# Mutating an antibody Fv against a yeast Sm domain protein

A strand phenylalanine, followed directly by two aspartates, marks this site on an Sm domain-containing protein from Saccharomycetales. The binder is an antibody Fv, with VH and VL each numbered sequentially. Structures and effects alike come from comparing computed models, and none is measured.

Target sequence: MSEEIVEQPILPLEIIDKSVGNKVKVLMTSDKEFYGKLIGFDDYVNMVLEDVVEIDNEGTKSDPVKKMLLNGGHVAMIIPDVVA

Starting design: VH: EVQLQQSGAEVVRSGASVKLSCTASGFDITFYYMHWVKQRPEKGLEWIGWIFNEGNTVYVPKFQGKATMTADTSSNTAYLQLSSLTSEDTAVYYCNAKSVPEQNLEDYWGQGTLVTVSA VL: DIVMTQSQKFMSTSVGDRVSITCKASQNVGSKLAWYQQKPGQSPKLMIYSASKRYTGVPDRFTGSGSGTDFTLTISNMQSEDLADYFCQQSYSKYHTFGAGTKLELK

The two are predicted to dock like this:
């Protein structure tokens, strides 16, 4: 089999693109969760979020971070949050 | 007041190496791809590659081994090292920052650094 | 490598004209196409990205169009400050490439 399949989570880019400017939840392969406003992303699904709260795998909440880069290679799931 | 400030012009001998710098102000390079572009008058613009953060790089094959890109996020500076210089390396070298968010792209260019390779 | 061809190296034009600069990719690059302007002694300046999105501060008279392999930069109502070299660039491949450029000159 030709292994031209991308090993990253297969996400419809159109759904992610429509979430730009809105709050999203991002689940990392480490089980950390980040909740913040999606400012944008690139072709590798590296993402920039604003006003970000992290919840670790034990439920511990971080202090807010103004701006965060999430490495697309470590993203397991993106959950659109359309609460305006 | 966003700026990419590149190091000054270099005159270097054939066979030597040179290291160019590109320092950002007004933004954090952690959130940007730092590209390098070579320009010679008769050859137009040649894309060398990019560095993302401090170790993630892409080089076009002709520059593999010729160019080495590094970055120091604590000093907000990207570097281009050119080795085994020949007359073909005489050019203006630009750094170019492109934001990770492609949906509202930020695109910044340094002023360019002239490298002149002498015999 | 994806070769970007700008078939016209020079174009003569006049202030007020509508000018169209073309760029052809050797293979499908989707909308991963940018247009740069460069004046003598200056760095390149991004005009259009994603084939048709105007960069911040770029006048409305600049319009990018096309997708896939055939792309056009159109300048309506050409102004004297628009005299420059124009380059297309694809970023679809991991190895980005530029066209050889088109220089706008006054008649």
């Amino acid at each position: 089999m030709s292994e031209e399949i991308v090993e990253q989570p297969i996400l419809p880019l159109e759904i992610i693109d429509k979430s730009v400017g809105n709050k999203v939840k991002v689940l990392m392969t480490s089980d950390k969760e980040f909740y913040g406003k999606l400012i944008g992303f690139d072709d590798y699904v590296n993402m920039v979020l604003e006003d970000v709260v992290e919840i670790d795998n034990e439920g511990t909440k971080s202090d807010p971070v103004k701006k965060m880069l999430l490495n697309g290679g470590h993203v397991a799931m993106i959950i659109p949050d359309v609460v305006a | 007041e966003v700026q990419l400030q590149q190091s000054g012009a270099e005159v270097v001998r054939s066979g030597a190496s040179v290291k160019l710098s590109c320092t950002a102000s007004g933004f954090d390079i952690t959130f940007y791809y730092m590209h390098w572009v070579k320009q010679r008058p008769e050859k137009g613009l040649e894309w060398i590659g990019w560095i993302f953060n401090e170790g993630n790089t892409v080089y076009v094959p002709k520059f593999q081994g010729k160019a080495t890109m590094t970055a120091d996020t604590s000093s907000n500076t990207a570097y281009l090292q050119l080795s085994s210089l020949t007359s073909e390396d005489t050019a203006v070298y630009y750094c170019n920052a492109k934001s990770v968010p492609e949906q509202n792209l930020e695109d910044y260019w340094g002023q360019g650094t002239l490298v002149t390779v002498s015999a | 490598d994806i070769v970007m061809t700008q078939s016209q190296k020079f174009m003569s034009t006049s202030v007020g004209d509508r000018v169209s600069i073309t760029c052809k990719a050797s293979q499908n690059v989707g909308s991963k196409l940018a247009w740069y302007q460069q004046k003598p002694g200056q760095s390149p300046k991004l005009m259009i990205y994603s084939a048709s999105k105007r960069y911040t501060g770029v006048p409305d008279r600049f319009t990018g169009s096309g997708s896939g392999t055939d792309f056009t930069l159109t300048i309506s109502n050409m102004q004297s400050e628009d005299l420059a070299d124009y380059f297309c660039q694809q970023s679809y491949s991991k190895y980005h490439t530029f066209g050889a450029g088109t220089k706008l000159e006054l008649k």

On the target, that phenylalanine is Phe41, and Asp42, Asp43 and Tyr44 form the acidic, aromatic stretch after it. Neighbouring strands supply Asn46 and a nonpolar patch around Val48 and Leu69. VH makes most of the starting contacts, while VL reaches Asp43.

## 1. VH F31D + VH W50I + VL K32N

VH Phe31, in CDR-H1, rests on target Val48, Lys67, Met68 and Leu69. VH Trp50 lies against Tyr44, and VL Lys32 forms a salt bridge with Asp43. The mutant is predicted to bind far more weakly than the starting design, and it cannot be placed reliably. Losing both aromatic rings and a charge pair may be too much, though the individual costs cannot be separated.

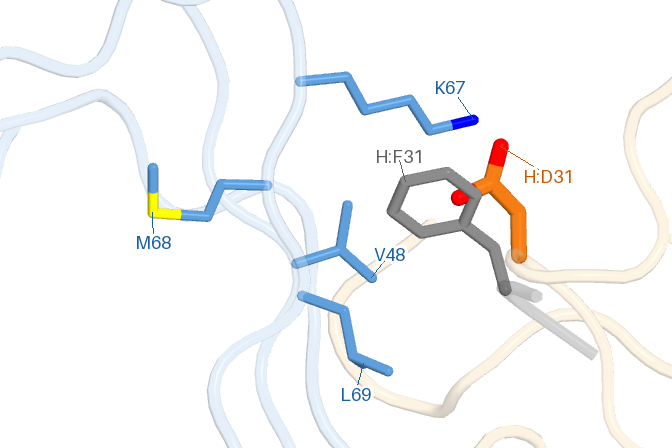
VH F31D, laid onto the earlier pose near target Val48, Lys67, Met68 and Leu69, with the old side chain gray, the new one orange and the target's residues blue. In every panel, a dashed line is a polar contact in that particular model; the text follows the consensus of the predictions, so the two can differ.

## 2. VH F52L + VH N53I + VH N56Q

In CDR-H2, Phe52 sits against target Asn46 and Leu69, Asn53 grazes Leu69, and Asn56 has no lasting contact. The modelled interface improves, and this mutant becomes the best design so far.

Leu52 keeps only Leu69, Ile53 makes no stable contact, and Gln56 brushes Asn71. VH Trp50 also loses Tyr44, and VH Val100 loses Phe41. These contacts do not explain the gain, and no single mutation can be credited.

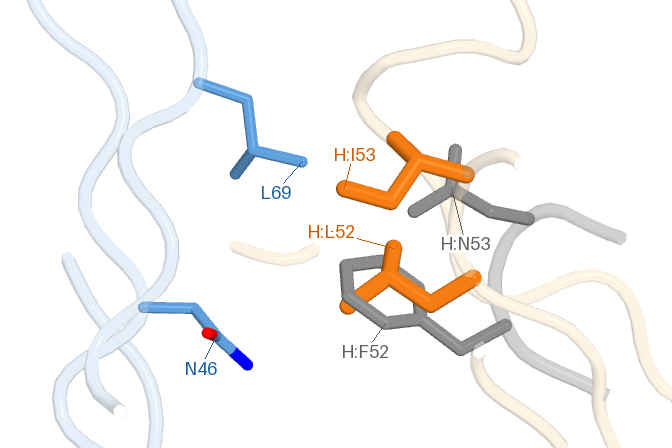
VH F52L and VH N53I beside target Asn46 and Leu69.

## 3. VL K32P

Lys32, in CDR-L1, pairs with target Asp43. With proline in its place, predicted affinity falls. Pro32 makes no lasting contact with the target. The likely cost is the salt bridge, since proline has neither the reach nor the charge to meet the carboxylate.

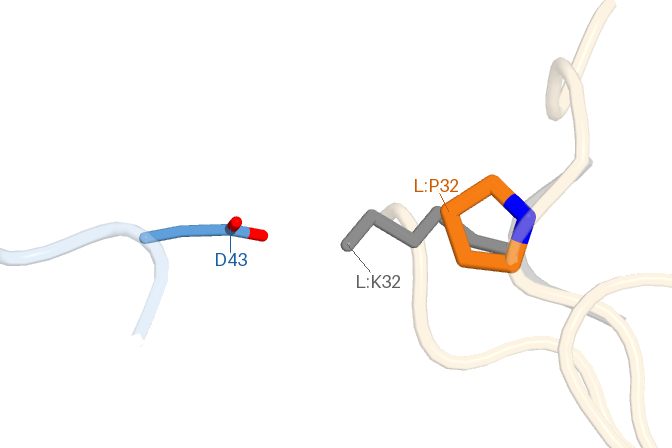
VL K32P near target Asp43.

## 4. VH P101V

In the best design so far, Pro101 of CDR-H3 nestles against target Gly40 and Val48. Predicted affinity is essentially unchanged, and proline stays. Val101 keeps those neighbours and adds Ile39. A compact nonpolar side chain appears sufficient here, even without the proline ring.

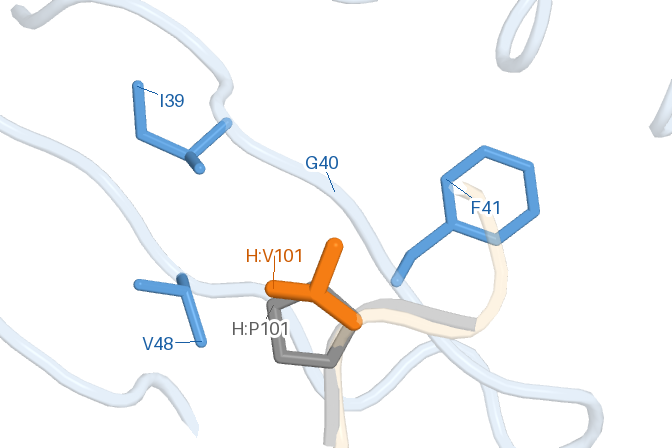
VH P101V with target Ile39, Gly40, Phe41 and Val48.

## 5. VH T30L + VH L52I + VH I53L

These positions cluster around target Leu69: Thr30 skims it, Leu52 presses against it, and Ile53 has no stable contact. The modelled interface deteriorates.

Leu30 still only skims Leu69, while Ile52 loses it and Leu53 takes it up. Contact from position 53 may be a poor substitute for contact from 52, where isoleucine's branch near the backbone could fit less well. Any of the mutations could contribute.

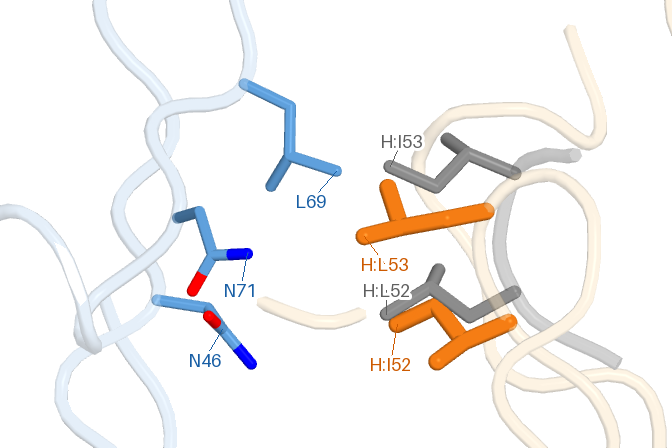
VH I53L and VH L52I near target Asn46, Leu69 and Asn71.

## 6. VH E54N

Glu54, in CDR-H2, has no regular partner on the target. The mutant is predicted to bind about as tightly as the best design so far and is not kept. Asn54 makes only glancing contact with Asn46, Leu69 and Asn71, which suggests a peripheral position where the charge matters little.

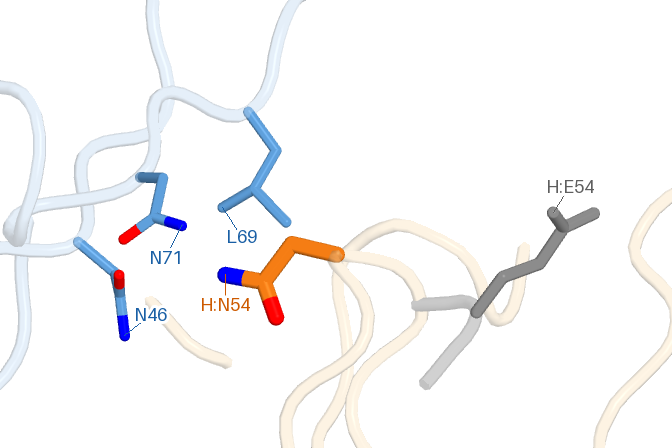
VH E54N near target Asn46, Leu69 and Asn71, with the old binder laid onto the new pose.

## 7. VH F31W + VH E102K + VL K32N

VH Phe31 covers the patch around target Val48 and Leu69, and VL Lys32 pairs with Asp43. VH Glu102, in CDR-H3, hydrogen-bonds backbone to backbone with Phe41 and leans on Asp42. It also bonds to the backbone of Asp43, despite their like charges.

Predicted affinity falls sharply, and the binding mode becomes uncertain. Lysine at 102 might seem suited to the aspartates, but any benefit is hidden. Tryptophan may crowd the patch, and asparagine cannot form the VL salt bridge.

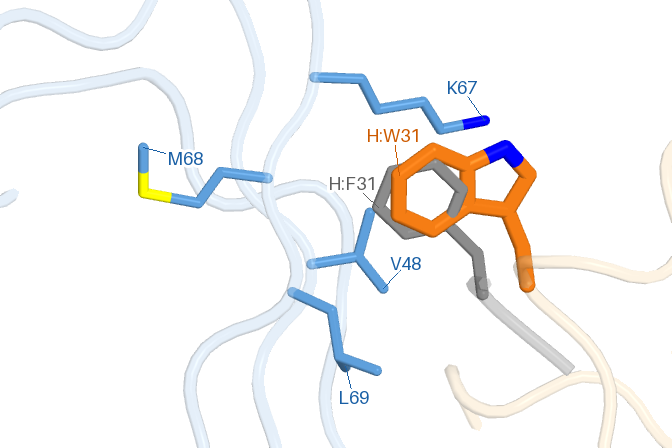
VH F31W against target Val48, Lys67, Met68 and Leu69.

## 8. VH P101R

Pro101 occupies a spot against target Gly40 and Val48. With arginine there, the modelled interface deteriorates severely, leaving no trustworthy placement. Since valine is tolerated, the loss of proline itself is an unlikely cause. A long, charged side chain probably cannot fit this close, nonpolar space.

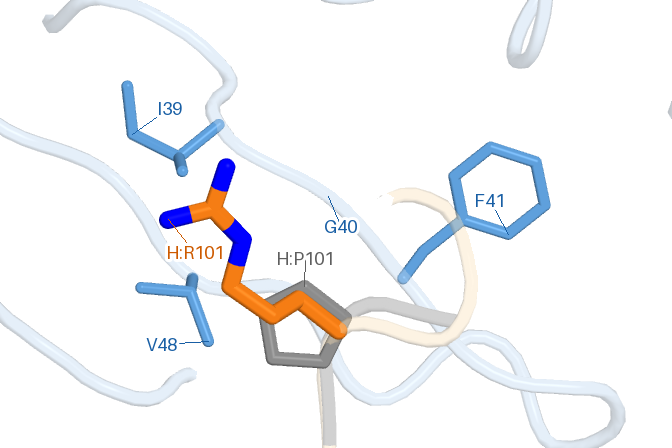
VH P101R with target Ile39, Gly40, Phe41 and Val48.

## 9. VH F31S + VH Y33F + VH E102R

Phe31 lies on the nonpolar patch, and Glu102 runs along target Phe41 to Asp43. Tyr33, in CDR-H1, rests on Asp42 and hydrogen-bonds to it and to Asn46. This mutant is predicted to bind much more weakly, and its position on the target is unresolved.

Serine offers little cover for the patch, phenylalanine lacks the tyrosine hydroxyl, and arginine reverses the charge at 102. Which change matters most is unclear.

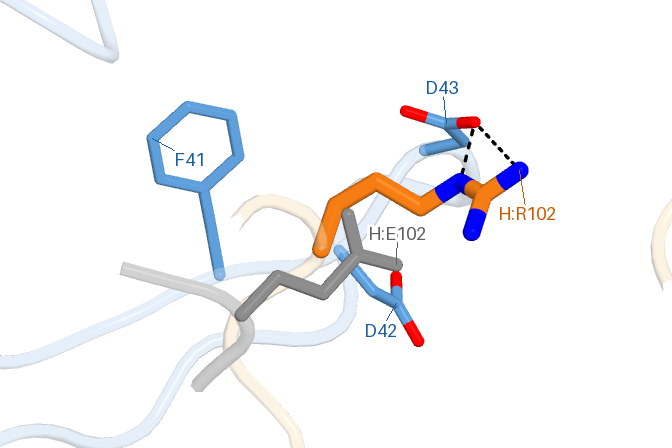
VH E102R near target Phe41, Asp42 and Asp43.

## 10. VH F31I + VH I53D + VH E102P

Phe31 contacts target Val48 and Lys67 to Leu69, Ile53 has no lasting partner, and Glu102 pairs its backbone with Phe41. Predicted affinity drops steeply, with no dependable model of the complex.

Proline has no backbone NH and could disrupt the pairing with Phe41. Isoleucine may not replace the broad ring at 31, and Asp53 adds negative charge near an acidic site. None of these explanations is tested alone.

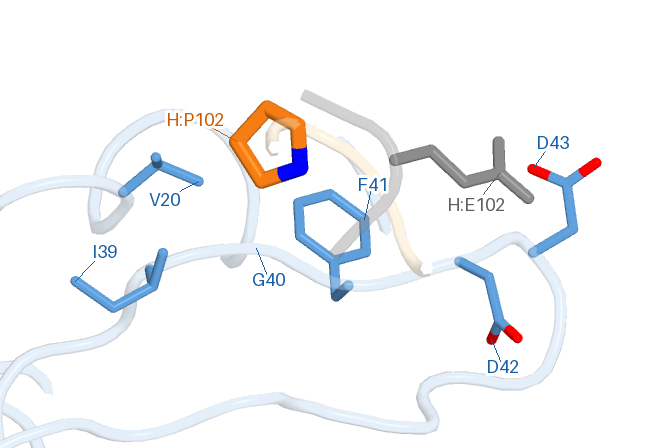
VH E102P near target Val20 and the stretch from Ile39 to Asp43.

## 11. VH I53V

Ile53 sits in CDR-H2 without a stable hold on the target. The modelled interface is about as good with valine, and isoleucine is retained. Val53 just reaches Leu69. Trimming a methyl group probably matters little because the side chain is at the margin of the interface.

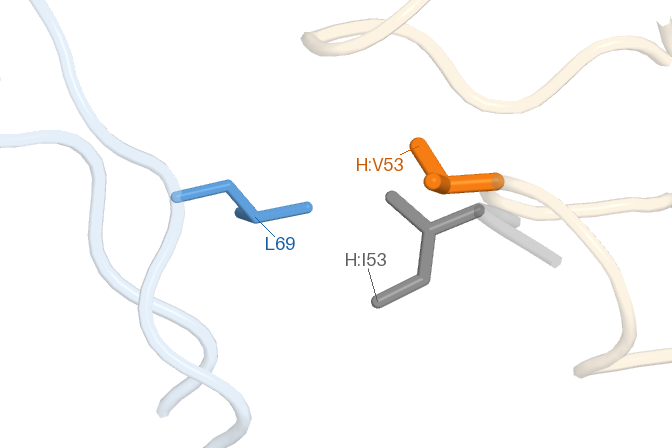
VH I53V beside target Leu69.

## 12. VH Q103K

Gln103, in CDR-H3, lies against target Val20 and Phe41 and hydrogen-bonds to the Phe41 backbone. The mutant is predicted to bind more weakly. Lys103 gives up those interactions and only brushes Asp17. Glutamine's neutral amide seems matched to the strand backbone in a way that a passing approach to an acid cannot replace.

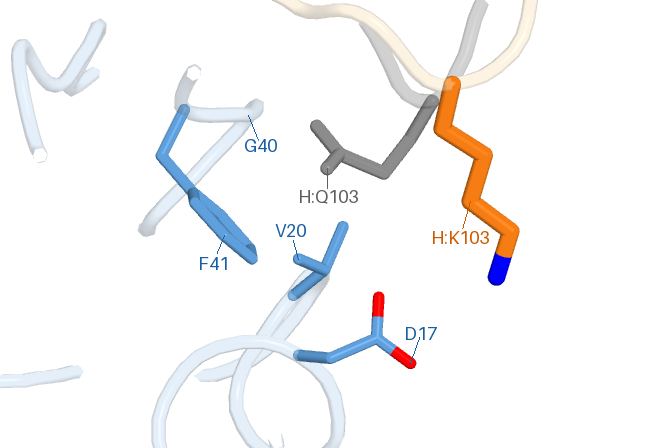
VH Q103K with target Asp17, Val20, Gly40 and Phe41.

## 13. VH F31D + VH I53L + VH Q56H

Phe31 spans target Val48 and Lys67 to Leu69, Ile53 has no regular contact, and Gln56 lightly touches Asn71. The modelled interface deteriorates greatly, and no placement is convincing.

Because the CDR-H2 mutations affect marginal contacts, suspicion falls on F31D, which puts a carboxylate against nonpolar side chains. That fits the other mutants lacking Phe31, although it remains an inference.

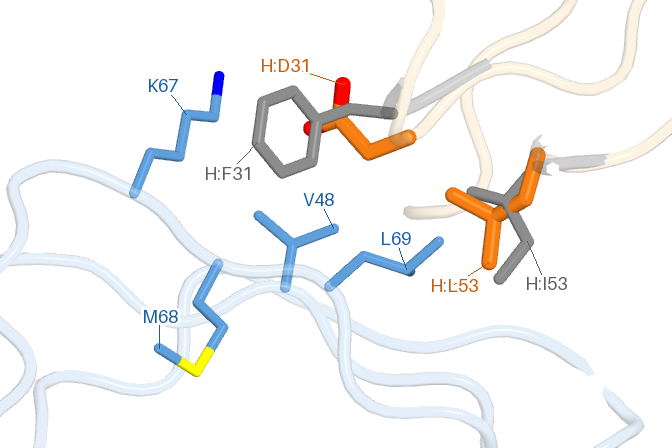
VH F31D and VH I53L, laid onto the earlier pose near target Val48, Lys67, Met68 and Leu69.

## 14. VH V100F

Val100 of CDR-H3 is tucked among target Asp42, Asn46, Val48 and Leu69. Phenylalanine brings a large fall in predicted affinity, and the Fv no longer settles into a clear position. The space is probably too tight for a ring, however well its nonpolar character suits Val48 and Leu69.

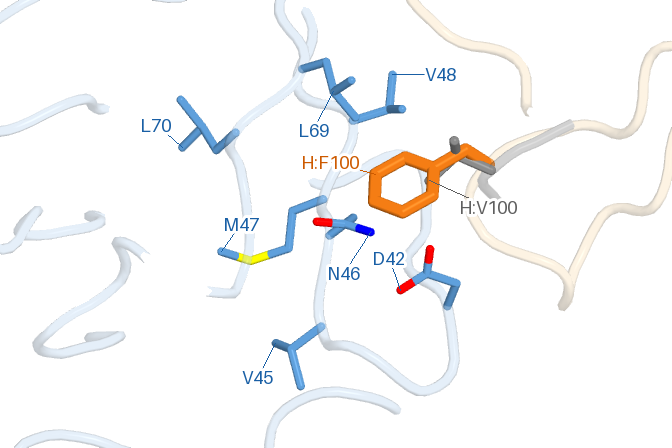
VH V100F, laid onto the earlier pose among target Asp42, Asn46, Val48, Leu69 and their neighbours.

## 15. VH Q103Y

Gln103 contacts target Val20 and Phe41, bonding to the latter's backbone. The tyrosine mutant is predicted to bind far more weakly, and its arrangement on the target is doubtful. Like lysine, tyrosine lacks the amide, and its rigid bulk may also obstruct the approach of CDR-H3 to the strand.

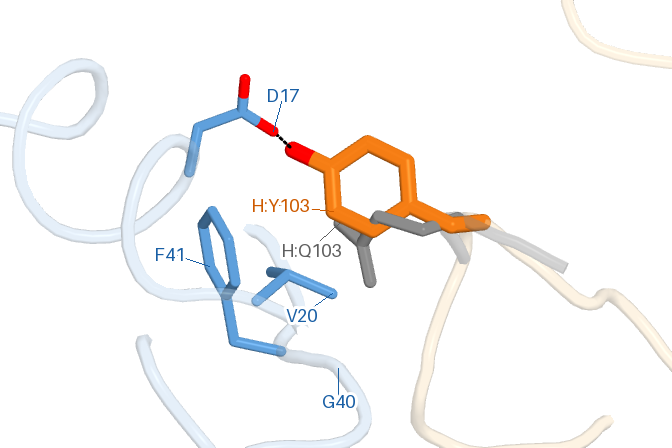
VH Q103Y with target Asp17, Val20, Gly40 and Phe41.

## 16. VH Y33K

Tyr33 leans on target Asp42 and hydrogen-bonds to both Asp42 and Asn46. Predicted affinity rises, and the mutant becomes the best design so far.

Lys33 stays against Asp42 and forms a salt bridge with it. VH Gln56 now hydrogen-bonds to Asn46, VH Leu52 reaches Asn46, and VH Trp50 regains Tyr44, while VH Glu102 loses its bond to the Asp43 backbone. The charge pair is the likely benefit, and the slimmer side chain may also let CDR-H2 settle closer.

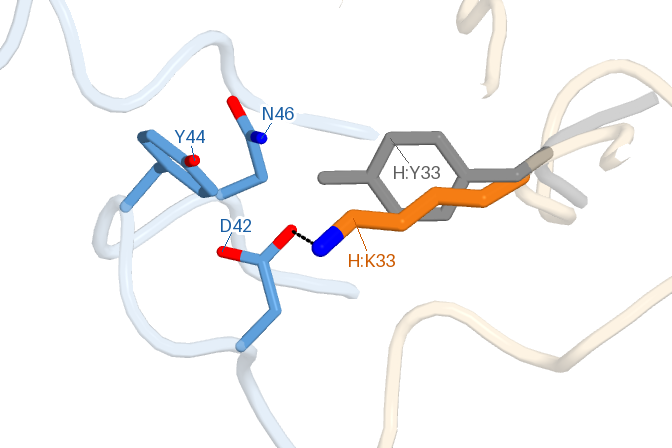
VH Y33K with target Asp42, Tyr44 and Asn46.

## What this target wants from a binder

The best design overall carries VH Y33K + F52L + N53I + N56Q and is predicted to bind far more tightly than the start. In its confidently modelled interface, VH Ile53 also rests on target Leu69, and VH Gln56 hydrogen-bonds to Asn71 as well as Asn46.

Final design: VH: EVQLQQSGAEVVRSGASVKLSCTASGFDITFYKMHWVKQRPEKGLEWIGWILIEGQTVYVPKFQGKATMTADTSSNTAYLQLSSLTSEDTAVYYCNAKSVPEQNLEDYWGQGTLVTVSA VL: DIVMTQSQKFMSTSVGDRVSITCKASQNVGSKLAWYQQKPGQSPKLMIYSASKRYTGVPDRFTGSGSGTDFTLTISNMQSEDLADYFCQQSYSKYHTFGAGTKLELK

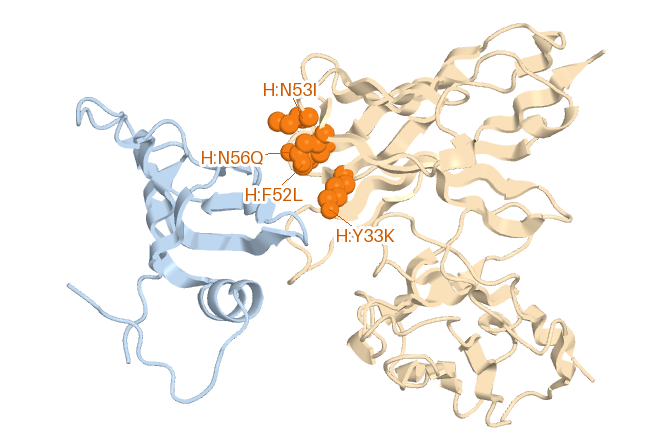
The whole final complex, with the target pale blue, the binder pale orange and the side chains that differ from the start as orange spheres.

The predictions favor a positive partner for each aspartate: lysine at VH 33 for target Asp42, and lysine at VL 32 for Asp43. In CDR-H3 they favor compact nonpolar residues, valine at 100 and proline or valine at 101, with glutamine at 103 to meet the Phe41 backbone.

They also support keeping VH Phe31 on the Val48 and Leu69 patch, VH Trp50 against Tyr44, and the backbone pairing of VH Glu102 with Phe41. That evidence is less direct, since none of these is mutated alone. In CDR-H2, Leu52, Ile53 and Gln56 are favored as a set, with some latitude at 53 and 54.

The changes to avoid are a ring at VH 100, a long charged side chain at VH 101, replacement of the amide at VH 103, and loss of the VL salt bridge. Positive charge is predicted to help where it pairs directly with an aspartate, but not where it displaces the close fit of CDR-H3.